# Side-chain changes in a minibinder against a response regulatory domain

The target was a response regulatory domain-containing protein from the Bacteroidota/Chlorobiota group.

Target sequence: MNKSGPIIIIEDDIDDQELLGEVFKELNYNNEVIFFGDGEEALRYLINSEVQPFLVLSDINMPKLNGVELREKVINNEELRMKSIPYLFFTTNAEQKHVVEAYSRSIQGFFVKPNSYEKLKKMIVKIVEYWQECHSPDYIKNAQ

Starting minibinder, 64 residues: MSEEEKKRKIRELRREVSRGNRRLQELLAEIQAGGGKEADEKRFVKKVQDFQEDLLDRLDKILN

Co-folded model of the target and the binder:
Amino acid sequence: MNKSGPIIIIEDDIDDQELLGEVFKELNYNNEVIFFGDGEEALRYLINSEVQPFLVLSDINMPKLNGVELREKVINNEELRMKSIPYLFFTTNAEQKHVVEAYSRSIQGFFVKPNSYEKLKKMIVKIVEYWQECHSPDYIKNAQ
Amino acid sequence: MSEEEKKRKIRELRREVSRGNRRLQELLAEIQAGGGKEADEKRFVKKVQDFQEDLLDRLDKILN
Repeated sequence: MNKSGPIIIIEDDIDDQELLGEVFKELNYNNEVIFFGDGEEALRYLINSEVQPFLVLSDINMPKLNGVELREKVINNEELRMKSIPYLFFTTNAEQKHVVEAYSRSIQGFFVKPNSYEKLKKMIVKIVEYWQECHSPDYIKNAQ
Repeated sequence: MSEEEKKRKIRELRREVSRGNRRLQELLAEIQAGGGKEADEKRFVKKVQDFQEDLLDRLDKILN
């Protein structure tokens, strides 16, 4: 996991992209924030990028390649799987079939977007701080 | 709370989250083996939502 790597956000709704962009701008993390509007473009980036992302926040309901299908392709790609990139679902509506499908294939994280800017900002802080701790320097290979 | 104490609490929470996600995955497997009834899956979705809310609440208490 690359703690300084880009935060990848896969979200087809332009208003939600802008909202998340405002949140990350206010929080001023050093990570680059990269938006993709569909799963196929995101997958192409993940396969071809020389810089390992810090984490992926993916909506489920997306055109072309939905978030669960994208997660499946990432798991089944040996190079991407070996990069150990946290892949988290971050969606407006947790439809029953999508939650069920996600848990039958993935257990890393599933979050419902809150309905206010302040709650969204607090949730993003929690996600980033949680995953930042997983890769602290005192945790790497010299582990207890 | 000190930074070291926050880090320790987040690491402990991560272990609990890993166990909880495994239990949820096991519960779903049981439901699907039993025919995947819509009512059972709906209750499963509620358990997932409650689990995520509890995680976020606990993180909020650690981070303030």

The binder laid two helices across the site. At one end, its Leu24, Leu28, Phe44 and Val48 gathered around target Tyr103. At the other, it met a helical stretch of the target bearing Lys126, Tyr130 and Glu133, with target strand residue Phe111 also covered. All structures and binding outcomes here were computed, and none was measured at the bench.

## 1. p.Gln52Glu

Binder Gln52, in helix 2, hydrogen-bonded to target Tyr103. The p.Gln52Glu mutant's affinity was estimated to be higher than that of the starting design, and it became the current lead.

Glutamate kept that bond and added packing against target Phe110, although binder Asn21 lost its own bond to Tyr103. A carboxylate may be the better partner for the tyrosine hydroxyl.

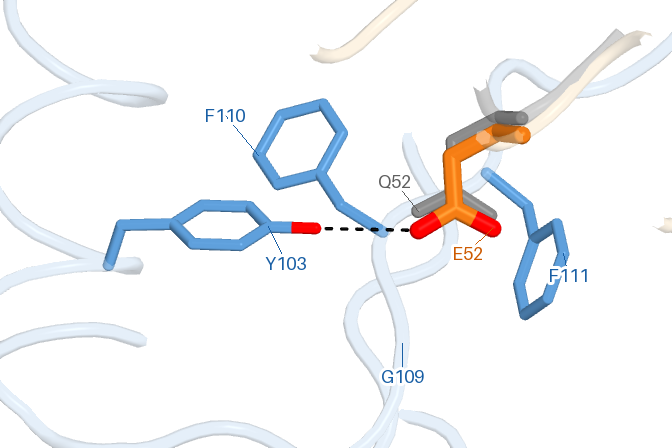
The p.Gln52Glu change, with the old side chain gray, the new one orange, and target Tyr103, Gly109, Phe110 and Phe111 blue. Dashes in these pictures mark polar contacts in a single prediction; the text counts only contacts that most of the models share.

## 2. p.Glu38Lys

Binder Glu38, in helix 2, only grazed target Gln96. In the p.Glu38Lys mutant, the predicted hold on the target was essentially unchanged, and the current lead stood. A backbone hydrogen bond to Gln96 appeared, but seemingly added little.

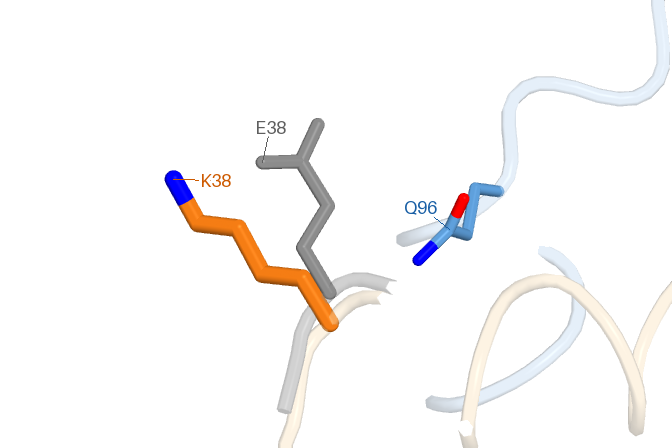
The p.Glu38Lys change beside target Gln96.

## 3. p.Arg43Glu

Binder Arg43, in helix 2, had no lasting contact with the target. In silico, the p.Arg43Glu mutant's affinity was on par with the current lead, so arginine stayed. Glutamate was equally uninvolved, which probably explains why the charge could be reversed.

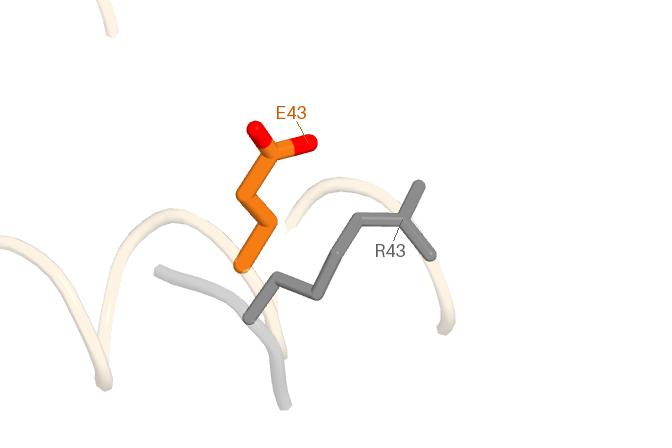
The p.Arg43Glu change, with no target residue near enough to draw.

## 4. p.Val45Thr

Binder Val45, in helix 2, rested against target Gln96 and Val99. With p.Val45Thr in the binder, predicted affinity held, and the change was set aside. Threonine, branched like valine, met the same residues, suggesting that a hydroxyl was tolerated here.

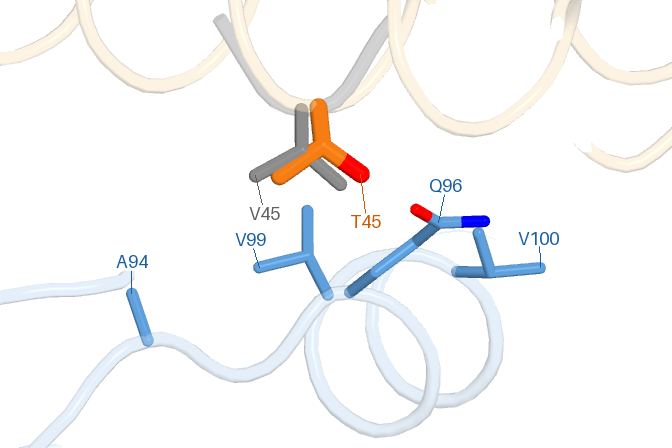
The p.Val45Thr change with target Ala94, Gln96, Val99 and Val100.

## 5. p.Lys7Ile + p.Leu28Asp + p.Gln49Ile

In binder helix 1, Lys7 touched target Glu133, and Leu28 lay against target Tyr103 and Ser104. Gln49, in helix 2, had no consistent partner. With these changes, the binder was predicted to grip worse than the current lead, and none was kept.

The mutant could not be placed reliably on the target. Putting a charge where leucine had covered an aromatic ring was the likeliest cause, though that change was never isolated.

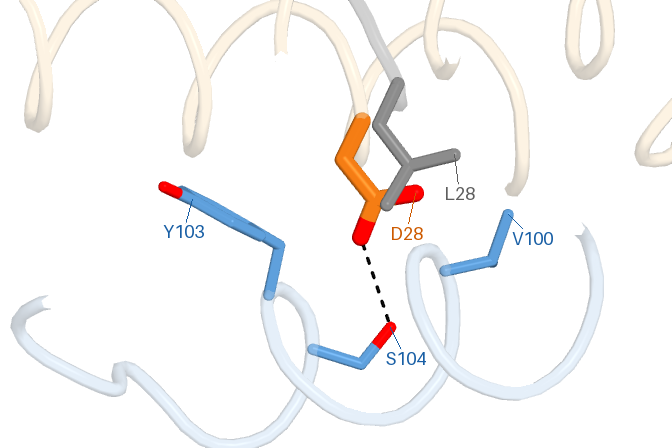
The p.Leu28Asp change with target Val100, Tyr103 and Ser104.

## 6. p.Lys7His + p.Arg14Trp + p.Glu52Phe

Binder Lys7 contacted target Glu133, while Arg14, further along helix 1, leaned on target Tyr130 and Cys134. Binder Glu52 engaged target Tyr103 and Phe110. For predicted binding, the combination was neutral and was not adopted.

Histidine hydrogen-bonded to target Glu133, and tryptophan additionally reached target His135. Phenylalanine spread over target Tyr103 and Gln108 through Phe111, while binder Asn21 bonded to target Tyr103 and the Ile107 backbone. These gains may have merely offset losing the glutamate's hydrogen bond.

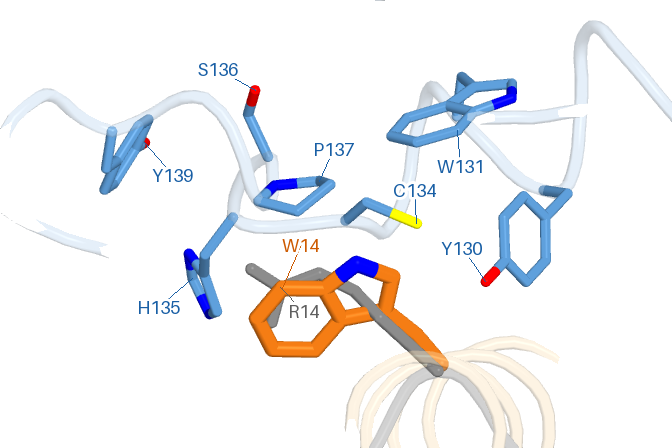
The p.Arg14Trp change with target Tyr130, Trp131, Cys134 and His135.

## 7. p.Val45Tyr

Binder Val45 still sat against target Gln96 and Val99. The p.Val45Tyr mutant's affinity was estimated to be close to that of the current lead, which was retained.

Tyrosine kept both partners, touched target Ala94 and bonded to its backbone, and binder Lys42 settled against target Gln96. The contacts did not explain why this brought no gain.

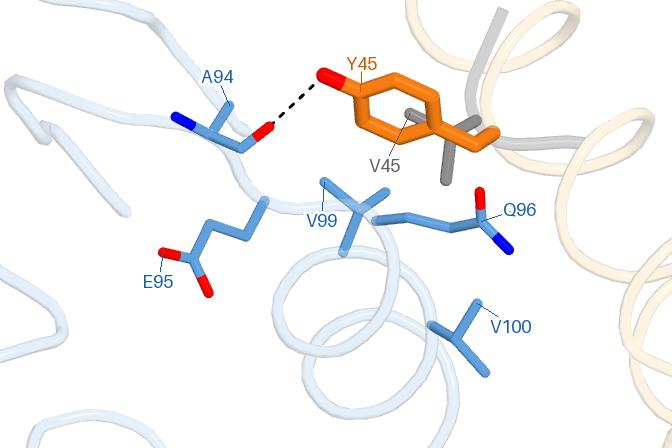
The p.Val45Tyr change with target Ala94, Gln96 and Val99.

## 8. p.Arg14His

Binder Arg14 lay against target Tyr130 and Cys134 without hydrogen-bonding to either. In the p.Arg14His mutant, the modelled hold was stronger, and the change joined Glu52 in the current lead.

Histidine kept that packing, added target Trp131, and hydrogen-bonded to both the side chain and backbone of Tyr130. Binder Leu13 also closed onto that tyrosine. The compact ring probably presented its polar nitrogens where the longer arginine could not.

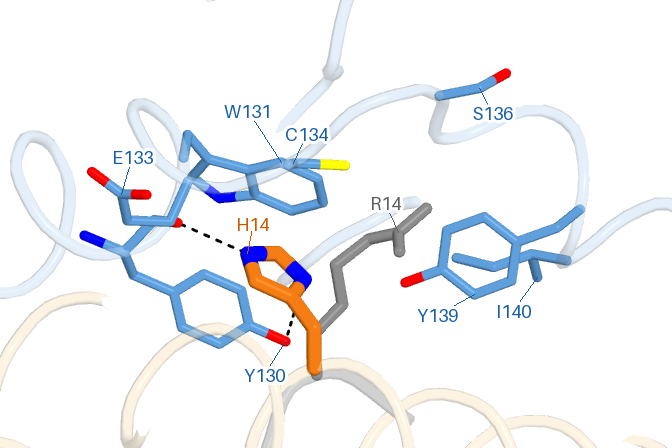
The p.Arg14His change with target Tyr130, Trp131, Cys134 and Ser136.

## 9. p.Lys42Ser + p.Val45Leu + p.Leu56Glu

Along binder helix 2, Lys42 brushed target Gln96, Val45 met target Gln96 and Val99, and Leu56 covered target Phe111. In silico, this mutant's affinity declined sharply relative to the current lead, and it was dropped.

Serine found no stable partner, and leucine kept valine's contacts. Glutamate left Phe111 for a salt bridge with target Lys126, while binder Leu13 and Leu55 came off target Tyr130. The bridge plausibly failed to repay the lost hydrophobic packing, but the changes were not tested separately.

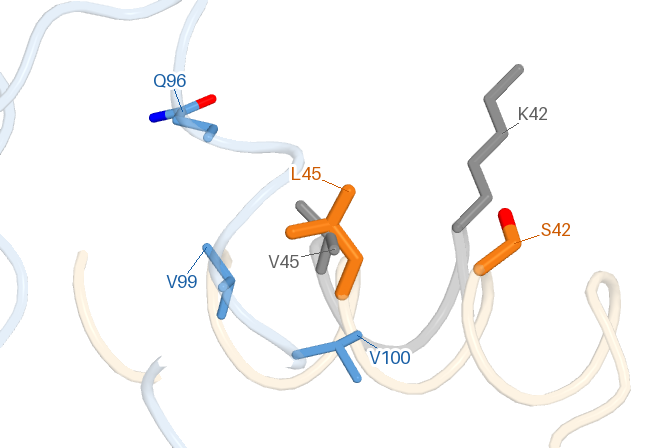
The p.Val45Leu and p.Lys42Ser changes with target Gln96, Val99 and Val100.

## 10. p.Ser18Asn + p.Phe51Tyr + p.Leu59Glu

Binder Ser18, in helix 1, just reached target Tyr139. In helix 2, Phe51 made no persistent target contact, and Leu59 nestled against target Lys126 and Tyr130. When these changes went in, predicted affinity fell steeply, leaving the current lead in place.

No trustworthy binding geometry emerged. Leu59 was the most engaged of the replaced residues, so a charge in its nonpolar seat was the main suspect.

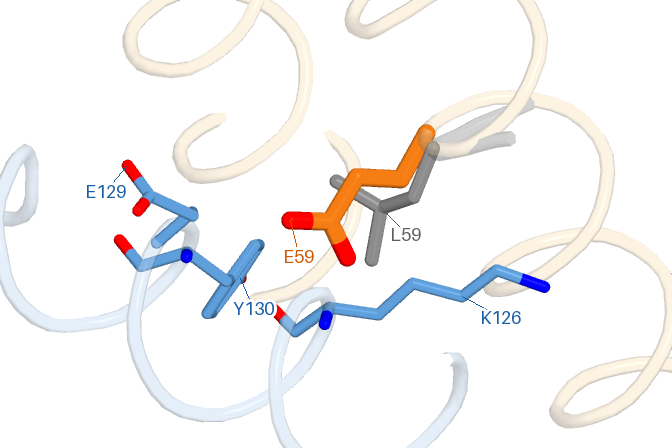
The p.Leu59Glu change with target Lys126, Glu129 and Tyr130.

## 11. p.His14Lys

Binder His14 hydrogen-bonded to target Tyr130 and fitted against it, Trp131 and Cys134. With p.His14Lys, the binder was predicted to grip far worse, so histidine stayed.

Lysine still touched target Tyr130 and Cys134, but the hydrogen bonds and Trp131 contact disappeared, as did binder Leu13's packing. Like arginine, it seemed a poor substitute for a rigid polar ring.

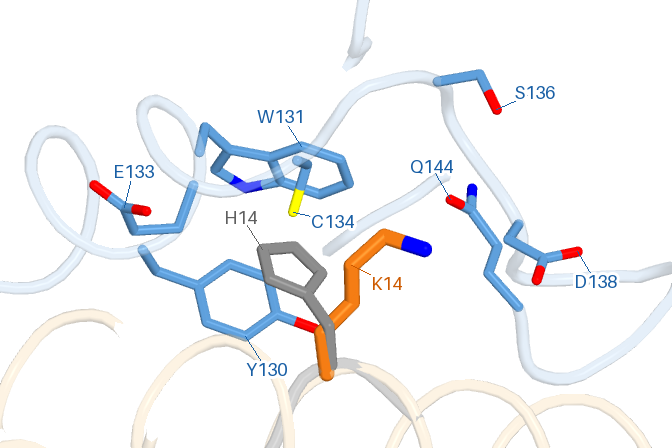
The p.His14Lys change with target Tyr130, Trp131 and Cys134.

## 12. p.Gln49Leu

Binder Gln49 made glancing contact with target Ala94. As far as computed binding went, p.Gln49Leu was neutral, and the current lead stood. Leucine packed against Ala94, but binder Glu52 lost a hydrogen bond to the target Phe110 backbone, perhaps an even trade.

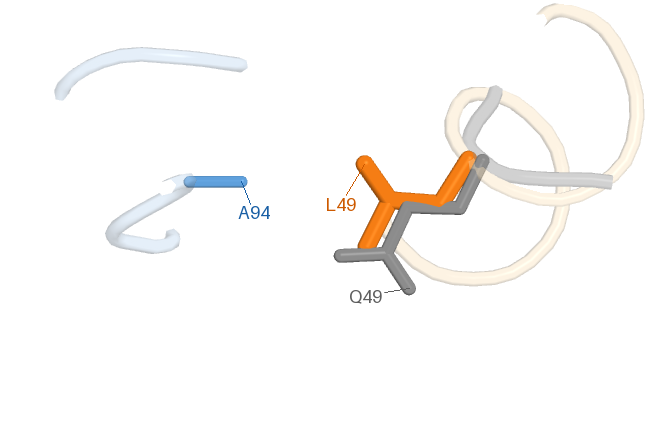
The p.Gln49Leu change beside target Ala94.

## 13. p.Asn21Arg + p.Val45Ser + p.Gln49Leu

Binder Asn21, in helix 1, now scarcely reached target Tyr103. Binder Val45 contacted target Gln96 and Val99, and binder Gln49 skimmed target Ala94. This mutant's affinity was estimated to exceed that of the current lead, and all three changes were carried forward.

Arginine lay along target Tyr103 and Gln108, hydrogen-bonding to the tyrosine and the glutamine's backbone. Serine kept valine's partners, leucine touched target Ala94 and Phe110, and binder Glu52 gained target Gly109. Arginine's reach offered a plausible explanation, since p.Gln49Leu alone had been neutral, but serine or the combination could also have contributed.

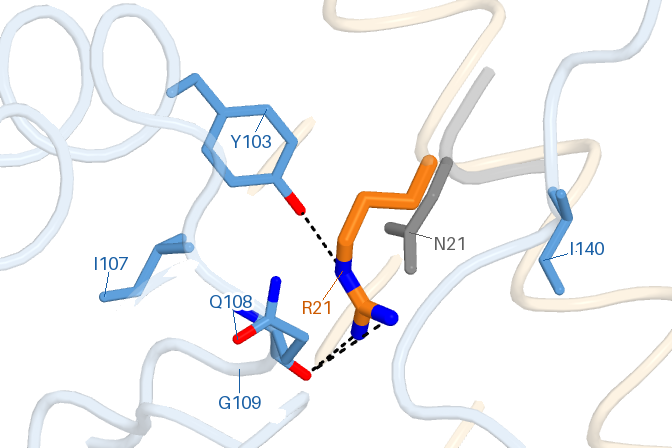
The p.Asn21Arg change with target Tyr103, Ile107, Gln108 and Gly109.

## 14. p.Glu41Lys + p.Val48Tyr + p.Leu59Tyr

In binder helix 2, Glu41 touched target Val100, Val48 abutted target Val99 and Tyr103, and Leu59 met target Lys126 and Tyr130. In this mutant, the predicted hold was much weaker, and the changes were discarded.

The modelled complex was too uncertain to interpret. The tyrosines may have overfilled spaces suited to smaller aliphatic residues, though the charge reversal could not be excluded.

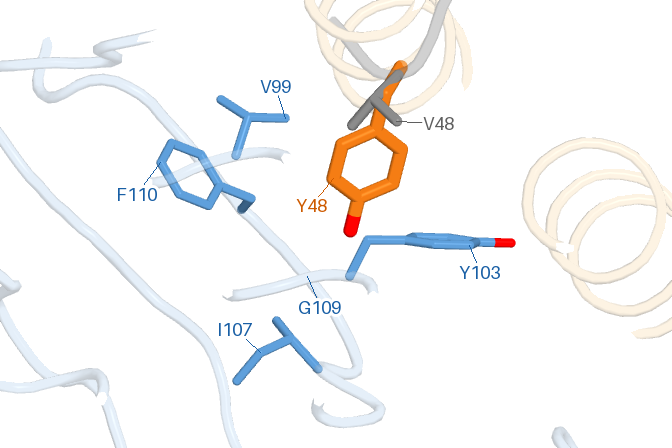
The p.Val48Tyr change with target Val99, Tyr103 and Phe110.

## 15. p.Leu63Ala

Binder Leu63, near the end of helix 2, rested on target Lys126 and Glu129. In silico, the p.Leu63Ala mutant's affinity declined relative to the current lead, so leucine remained.

Alanine lost both contacts, and binder Leu13 slipped off target Tyr130. A methyl group was probably too short to reach the aliphatic stems of those charged residues.

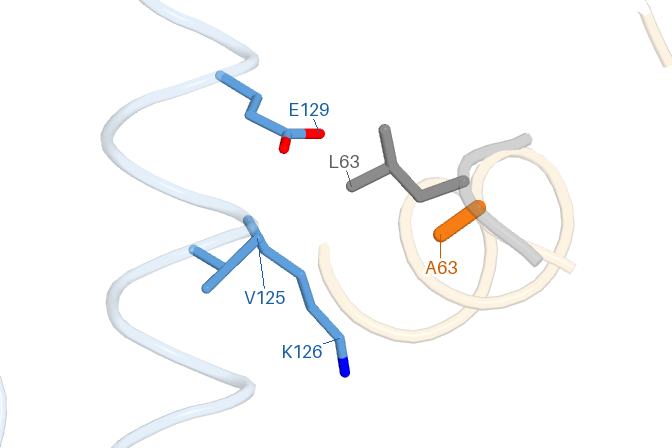
The p.Leu63Ala change with target Val125, Lys126 and Glu129.

## 16. p.Asp60Glu

Binder Asp60, in helix 2, formed a salt bridge with target Lys126. When p.Asp60Glu was introduced, predicted affinity held, and aspartate was kept. The bridge survived, presumably because the flexible lysine accommodated either length, and binder Ile10 picked up target Glu129 without evident benefit.

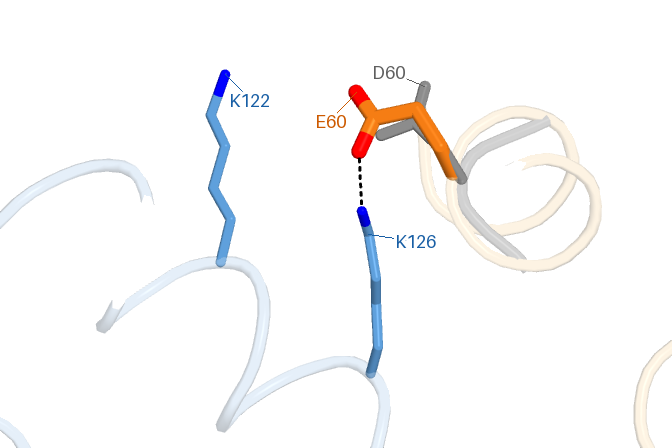
The p.Asp60Glu change with target Lys122 and Lys126.

## What this target wants from a binder

The best design was mutant 13, carrying p.Arg14His + p.Asn21Arg + p.Val45Ser + p.Gln49Leu + p.Gln52Glu. It was predicted to bind far better than the start, with a confidently modelled interface.

Final sequence: MSEEEKKRKIRELHREVSRGRRRLQELLAEIQAGGGKEADEKRFSKKVLDFEEDLLDRLDKILN

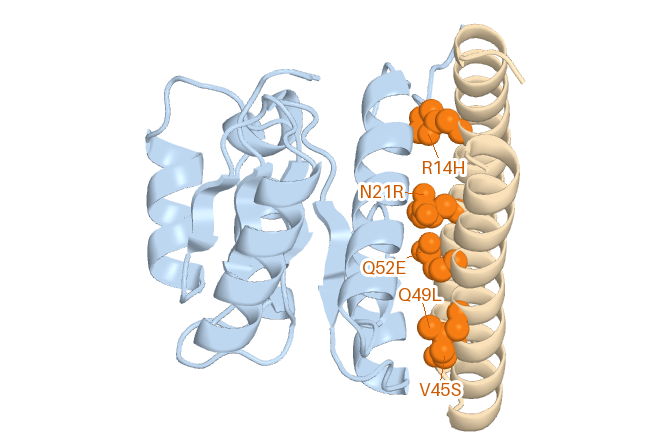
The whole final complex, with the target pale blue, the binder pale orange and side chains that differ from the start as orange spheres.

The predictions favored hydrogen bonding combined with packing around target Tyr103 and Tyr130. On the binder, that meant histidine at 14 and glutamate at 52, each supported by a single change, and probably arginine at 21. They also favored keeping aliphatic binder residues: leucine at 63 and, judging only from combined changes, leucines at 28, 56 and 59 and valine at 48. Either acid served at binder position 60, while 38, 43, 45 and 49 tolerated substitution.

The changes to avoid, by these predictions, were a long basic side chain at binder position 14, truncation at 63 and, less certainly, charges or bulky rings within the aliphatic core of the interface.